Editing a nanobody against a bacterial PqqD family protein

The surface this nanobody covered in its models was made mostly of helices, with a stretch of strand and some loops alongside, and it mixed hydrophobic side chains with acidic ones. The target was a bacterial PqqD family protein. All structures and binding effects here were inferred by computation, and none was observed in an experiment.

Target sequence: MSSPSTPAGRPSAPGKRYVARSKQVAARRLGDEVMIMVGSEATVYTLNEVAAAIWEEADGVTPLDEIVQQRICREFDVAPAAALEDALALVEELAGHGVLIVSDTPIAQNNPPAAPEKEPG

Starting nanobody: DVQLVESGGGSVQAGGSLRLSCAASGKTSYLYAMGWFRQAPGKEREGVAAGRVSGSSTYYADSVKGRFTVSLDNAENTVYLQMNSLKPEDTALYYCAARRSQGLLILRPSEYDYWGQGTQVTVSS

Predicted structure:
Amino acid sequence: MSSPSTPAGRPSAPGKRYVARSKQVAARRLGDEVMIMVGSEATVYTLNEVAAAIWEEADGVTPLDEIVQQRICREFDVAPAAALEDALALVEELAGHGVLIVSDTPIAQNNPPAAPEKEPG
Amino acid sequence: DVQLVESGGGSVQAGGSLRLSCAASGKTSYLYAMGWFRQAPGKEREGVAAGRVSGSSTYYADSVKGRFTVSLDNAENTVYLQMNSLKPEDTALYYCAARRSQGLLILRPSEYDYWGQGTQVTVSS
Repeated sequence: MSSPSTPAGRPSAPGKRYVARSKQVAARRLGDEVMIMVGSEATVYTLNEVAAAIWEEADGVTPLDEIVQQRICREFDVAPAAALEDALALVEELAGHGVLIVSDTPIAQNNPPAAPEKEPG
Repeated sequence: DVQLVESGGGSVQAGGSLRLSCAASGKTSYLYAMGWFRQAPGKEREGVAAGRVSGSSTYYADSVKGRFTVSLDNAENTVYLQMNSLKPEDTALYYCAARRSQGLLILRPSEYDYWGQGTQVTVSS
């Protein structure tokens, strides 16, 4: 059984992805950039203006494609699909470093027994 | 504190191929992306292609998609640009560039912190 593909000639488009800020980081805006320190790492991540906008709009309930469309359509001559592919790669990398949380479903905020890493804080 | 050195430029007839290389040295551990820009006489500098240092993400200008391939060798901190099916319109000074900031692979020169001296590519018709 291979992975399912869209039968009507529509390739597997990215499903809705949701992003939330990790609470295991310290973040500080410096000008148009955001600097992020992950508590378990010595590395500081510097987000440029566009990535900082994604970071600041990462509320867990706004789909990533909407976040990207609002920023990219306004500031760059880049097709939304290409910008979304790049944004997906970026958020997956940041999630691998514990900077963001990425999910295929909206991210619940106040889970009383919540695992600290999913919604710490 | 990062130095970029391009090589591989030269002259070729239309339809030919060239491969550019750019080696990064210095404080390279903080680099997020490397890429290629070009500037023809009398024109503005434009983005050509970029790749993420960690991972395999790449981005191309529409004018070069399908003809150019960017690739990175992380062990050597080197970015390559394979240019196939070259056209006279590809004639330009090609610059290697690198950036520290995390973000989209957008081909805006202002996003890149370090620049090489450039290597000339000339495509004759």

Residues are numbered sequentially along each chain, without an antibody numbering scheme. Each mutant was made from the best design so far, called the baseline, and compared with it. The first baseline was the starting nanobody, which could not be placed reliably on the target.

Mutant 1. The binder was modified through L104H, in CDR3, and its predicted affinity fell. Neither version had a dependable position on the target, so there were no contacts to explain the drop. Histidine is more polar than leucine, which may have been a drawback here. Leu104 stayed.

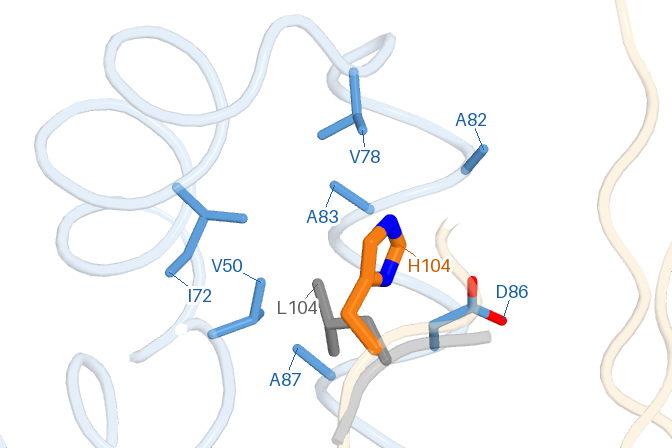
L104H near target Val50, Ile72, Asp86 and Ala87, with the old side chain in gray, the new one in orange and target residues in blue, as in all the close-ups. These views use one predicted model apiece and draw its polar contacts as dashes; a bond that most other predictions lack is treated as absent in the text.

Mutant 2. When G103N was made next door, the binder was predicted to bind worse. Its placement again remained uncertain. Glycine takes little room and allows backbone angles that most residues find difficult, so adding a side chain could have cost either space or flexibility. Gly103 was kept.

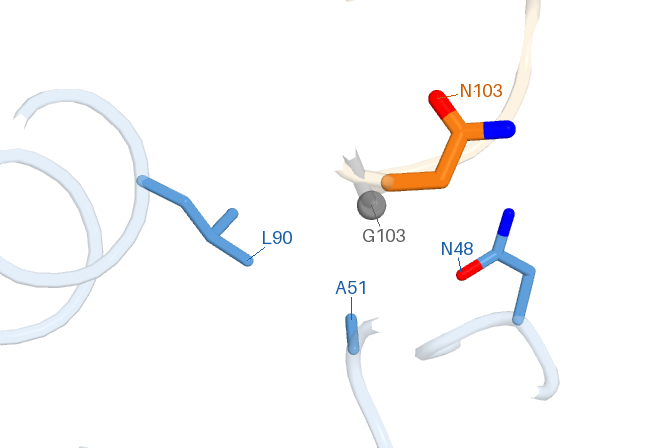
G103N with target Asn48, Ala51 and Leu90.

Mutant 3. Put simply, R52K in CDR2 left the binder sticking about as tightly as before in the prediction. Arg52 had no trustworthy contacts for comparison, while Lys52 formed a salt bridge with target Glu93. Both side chains are positive, which may be why the swap mattered little. The baseline did not change.

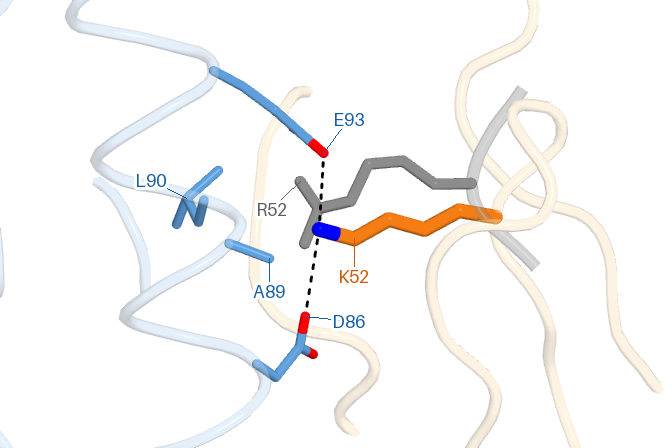
R52K with target Asp86, Ala89, Leu90 and Glu93.

Mutant 4. What happened with R99L, in CDR3, was that predicted binding went up sharply. The binder now had a well-defined position on the target, yet Leu99 itself only grazed target Asn48, too little to explain the gain. Replacing a long, charged side chain with a hydrophobic one may have helped CDR3 settle into a shape that fitted. This mutant became the baseline.

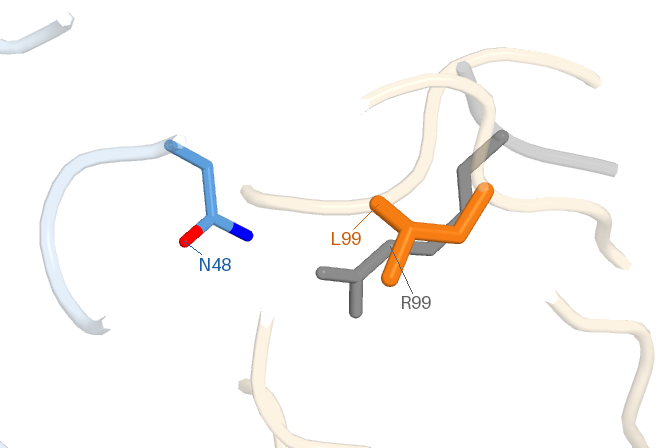
R99L with target Asn48.

Mutant 5. With S54D in CDR2, the binder's predicted affinity fell steeply. Ser54 had hydrogen-bonded to target Glu93, whereas Asp54 put a negative charge close to that same carboxylate. Trading a hydrogen bond for repulsion was the likely cause. Elsewhere, binder Arg52 gained contact with target Ala89, and binder Arg108 lost its salt bridge to target Glu49. Ser54 was retained.

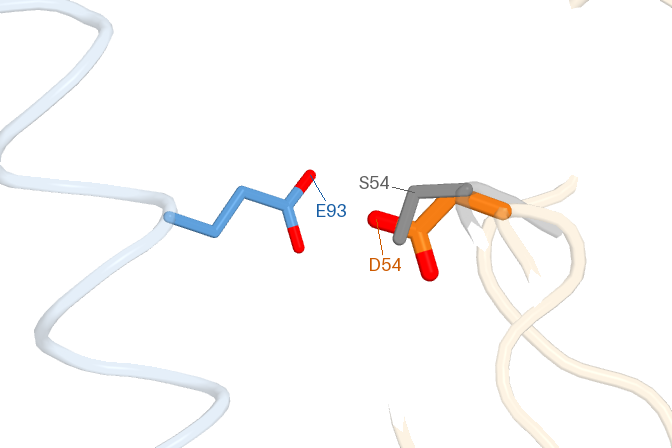
S54D with target Glu93.

Mutant 6. Once R52Y was made, the binder was expected to bind far worse. In the baseline, Arg52 formed a salt bridge with target Asp86, hydrogen-bonded to its backbone and lay against target Leu90. With tyrosine, the binder could no longer be placed reliably. Lysine had been tolerated, though on the starting design, so the two results suggested that this acidic helix suited a flexible, positive side chain better than a neutral ring. Arg52 stayed.

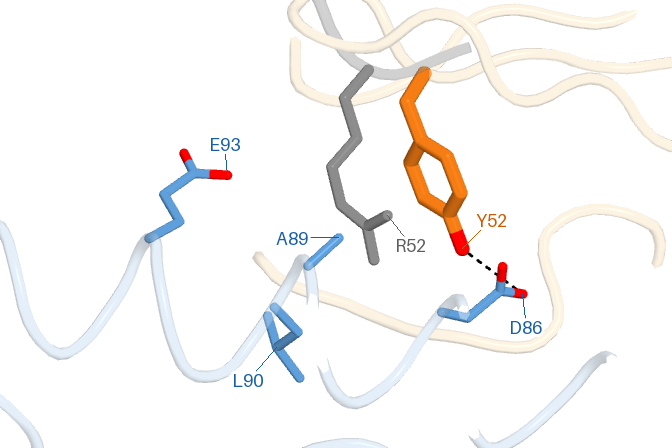
R52Y with target Asp86, Ala89, Leu90 and Glu93.

Mutant 7. In short, L104I made the modelled binder stick much less tightly. Leu104 had nestled among target Val50, Ile72, Asp86, Ala87 and Leu90, a mostly hydrophobic pocket between helices, and the isoleucine version had no settled binding position. The two residues have the same size and similar hydrophobicity, but isoleucine branches right next to the backbone. That pointed to shape as a requirement, and the edit was dropped.

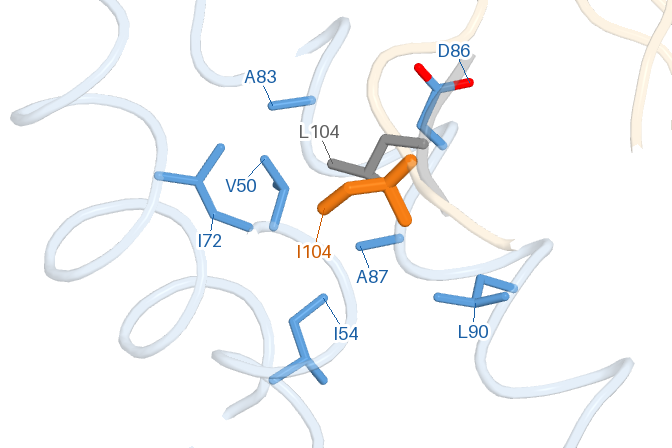
L104I with target Val50, Ile54, Ile72, Asp86, Ala87 and Leu90.

Mutant 8. With L104G, computed binding went down a long way. The edit removed the side chain that had rested against target Val50, Ile72, Asp86, Ala87 and Leu90, and no reliable complex emerged. Glycine would be expected both to leave the pocket empty and to loosen the loop. The baseline kept its leucine.

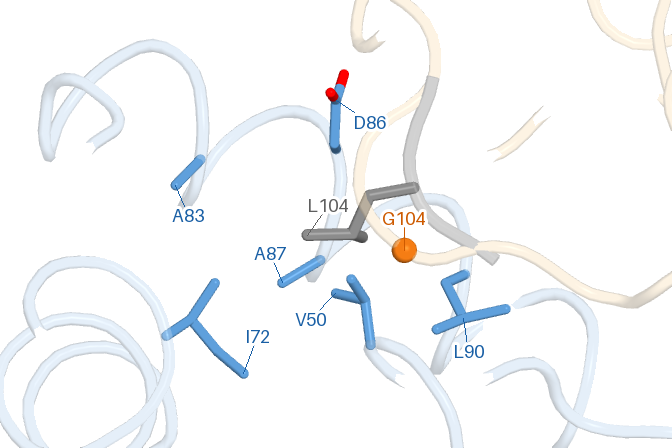
L104G with target Val50, Ile72, Asp86, Ala87 and Leu90.

Mutant 9. The same position was modified through L104Y, and predicted affinity fell heavily. Leucine's fit between the target helices gave way to an uncertain placement. Tyrosine's rigid ring and polar hydroxyl probably asked too much of the pocket, which would also agree with the earlier result for histidine. It was not carried forward.

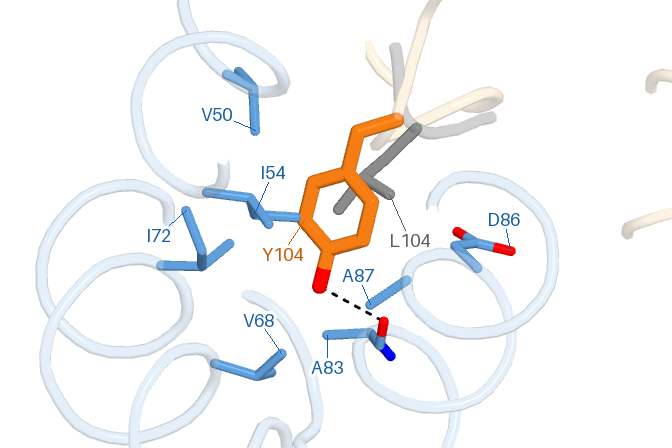
L104Y with target Val50, Ile54, Val68, Ile72, Asp86 and Ala87.

Mutant 10. When Q102I was made in CDR3, the binder was predicted to bind better. Gln102 had lain against target Tyr45, Thr46, Leu47 and Leu94, with backbone-to-backbone hydrogen bonds to Thr46 and Asn48. Ile102 kept those bonds and the packing, except against Thr46 in this model. A nonpolar side chain plausibly suited the tyrosine and leucines better than an amide did, while the backbone bonds needed no particular side chain. Binder Tyr32 also came against target Glu93, and binder Arg108 lost its salt bridge to target Glu49. The baseline became R99L/Q102I.

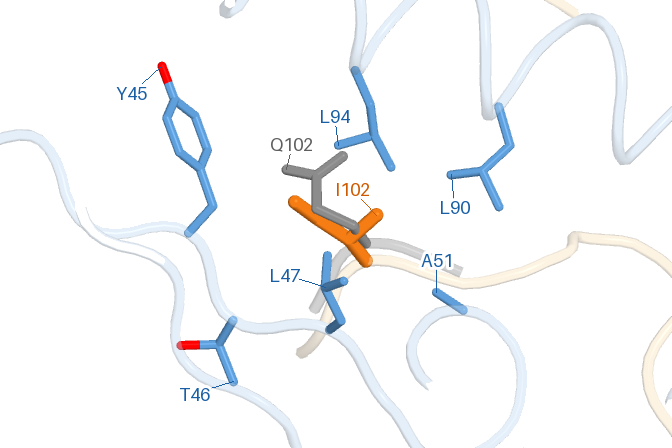
Q102I with target Tyr45, Thr46, Leu47, Ala51, Leu90 and Leu94.

Mutant 11. Simply put, R108P, further along CDR3, made the binder stick more tightly in the prediction. Both Arg108 and Pro108 rested on target Phe76, and with its salt bridge already gone, the arginine may have had little more to offer. Proline stacks well against aromatic rings and restricts the backbone, so it may have steadied the loop. Consistent with that, binder Leu104 now also reached target Ile54. The baseline became R99L/Q102I/R108P.

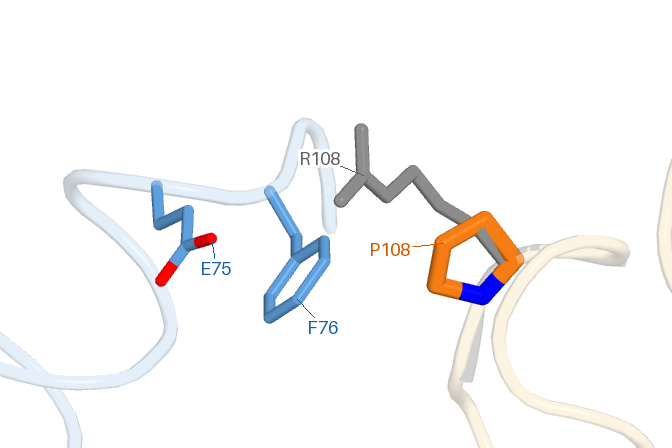
R108P with target Glu75 and Phe76.

Mutant 12. With S56N in CDR2, predicted binding stayed about where it was. Ser56 had only brushed target Glu93, and Asn56 made no persistent contact with the target. Exchanging small polar residues at the rim of the interface apparently mattered little. The baseline kept Ser56.

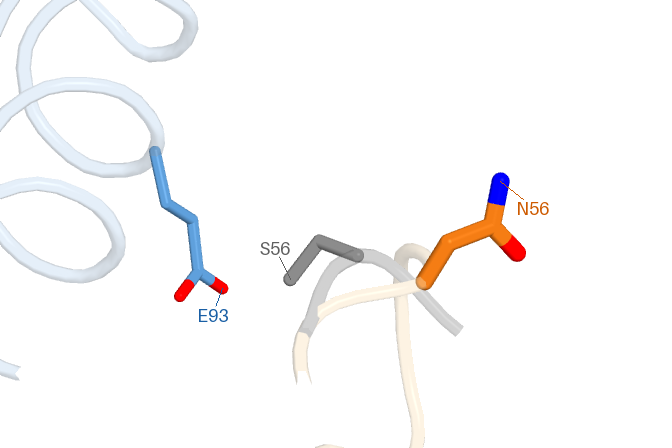
S56N with target Glu93.

Mutant 13. The edit G103R brought a large fall in predicted affinity. Gly103 had been in light contact with target Asn48, Ala51 and Leu90, and with arginine the binder lost its defined position. Light contact need not mean spare room, since a glycine can lie where a side chain would collide. Together with the asparagine result, this suggested that the loop needed glycine's small size or backbone freedom. Gly103 remained.

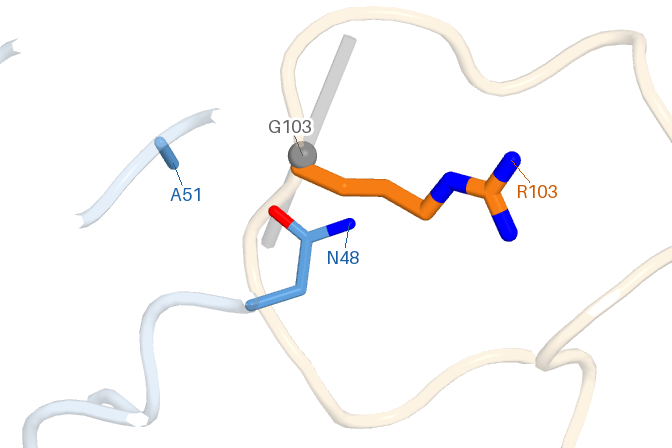
G103R with target Asn48 and Ala51.

Mutant 14. With L104T in place, the binder was expected to bind much worse. Thr104 still touched target Val50, Asp86 and Ala87, but it lacked leucine's contacts with Ile54, Ile72 and Leu90. Its neighbours shifted too: binder Ile106 gained target Asp86 and lost Ala83, and binder Ile102 lost its packing against target Thr46, which it had in the current baseline. Threonine is shorter, more polar and branched like isoleucine, so it probably filled only part of the pocket. Leu104 stayed.

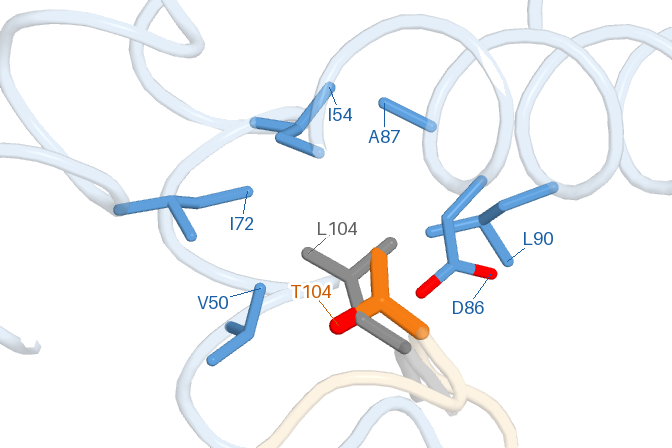
L104T with target Val50, Ile54, Ile72, Asp86, Ala87 and Leu90.

Mutant 15. Put plainly, P108L made the modelled binder stick far less tightly. Leu108 kept proline's contact with target Phe76 and added Val78, but binder Leu107 came away from target Val50. The extra hydrophobic contact did not compensate. Since proline had outperformed both arginine and leucine, its value probably lay in shaping the loop. Pro108 was kept.

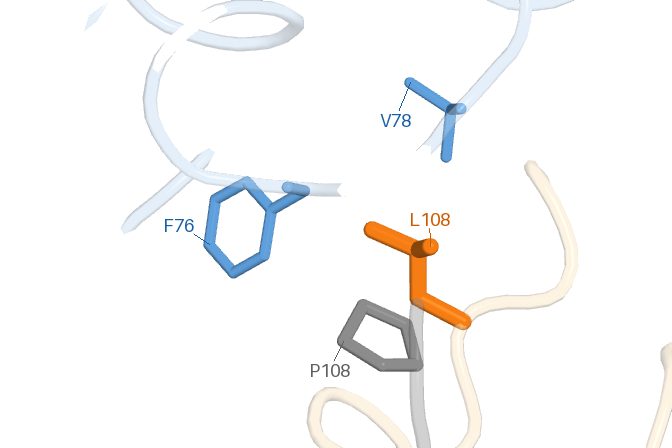
P108L with target Phe76 and Val78.

The best design overall was R99L/Q102I/R108P, from mutant 11. It was predicted to bind far better than the starting nanobody, and its interface was modelled with confidence.

Final sequence: DVQLVESGGGSVQAGGSLRLSCAASGKTSYLYAMGWFRQAPGKEREGVAAGRVSGSSTYYADSVKGRFTVSLDNAENTVYLQMNSLKPEDTALYYCAALRSIGLLILPPSEYDYWGQGTQVTVSS

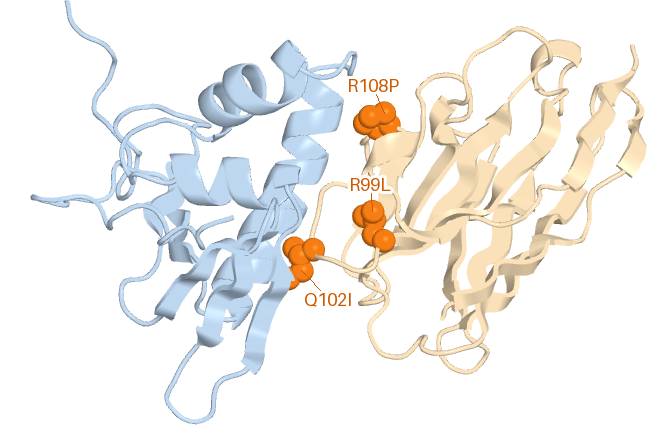
The whole final complex, with the target in pale blue, the binder in pale orange and side chains that differ from the start as orange spheres.

For this target, the predictions favored an interface carried mainly by a hydrophobic CDR3. Binder position 104 needed leucine, in the pocket lined by target Val50, Ile54, Ile72, Ala87 and Leu90. Position 102 did better with isoleucine against target Tyr45, Leu47 and Leu94, with its backbone bonded to Thr46 and Asn48. Glycine at 103, proline at 108 and leucine at 99 were preferred, perhaps mostly for their effects on loop shape. Binder Ile106 covered target Val78, Ala82 and Ala83, binder Leu107 covered Val50 and Phe76, and the backbones of Leu105 and Ile106 bonded to target Asp86, though none of those binder positions was varied.

Around that core, the models favored positive or hydrogen-bonding partners for the target's acids: binder Arg52 for Asp86, Tyr32 and Ser54 for Glu93, and Ser101 for Glu33. Binder Glu111 remained near the like charge of target Glu49, but no edit tested whether that mattered. The predictions argued against an acid at binder position 54, tyrosine at 52, added bulk at 103, leucine in place of Pro108, and every replacement tried for Leu104, even one as similar as isoleucine.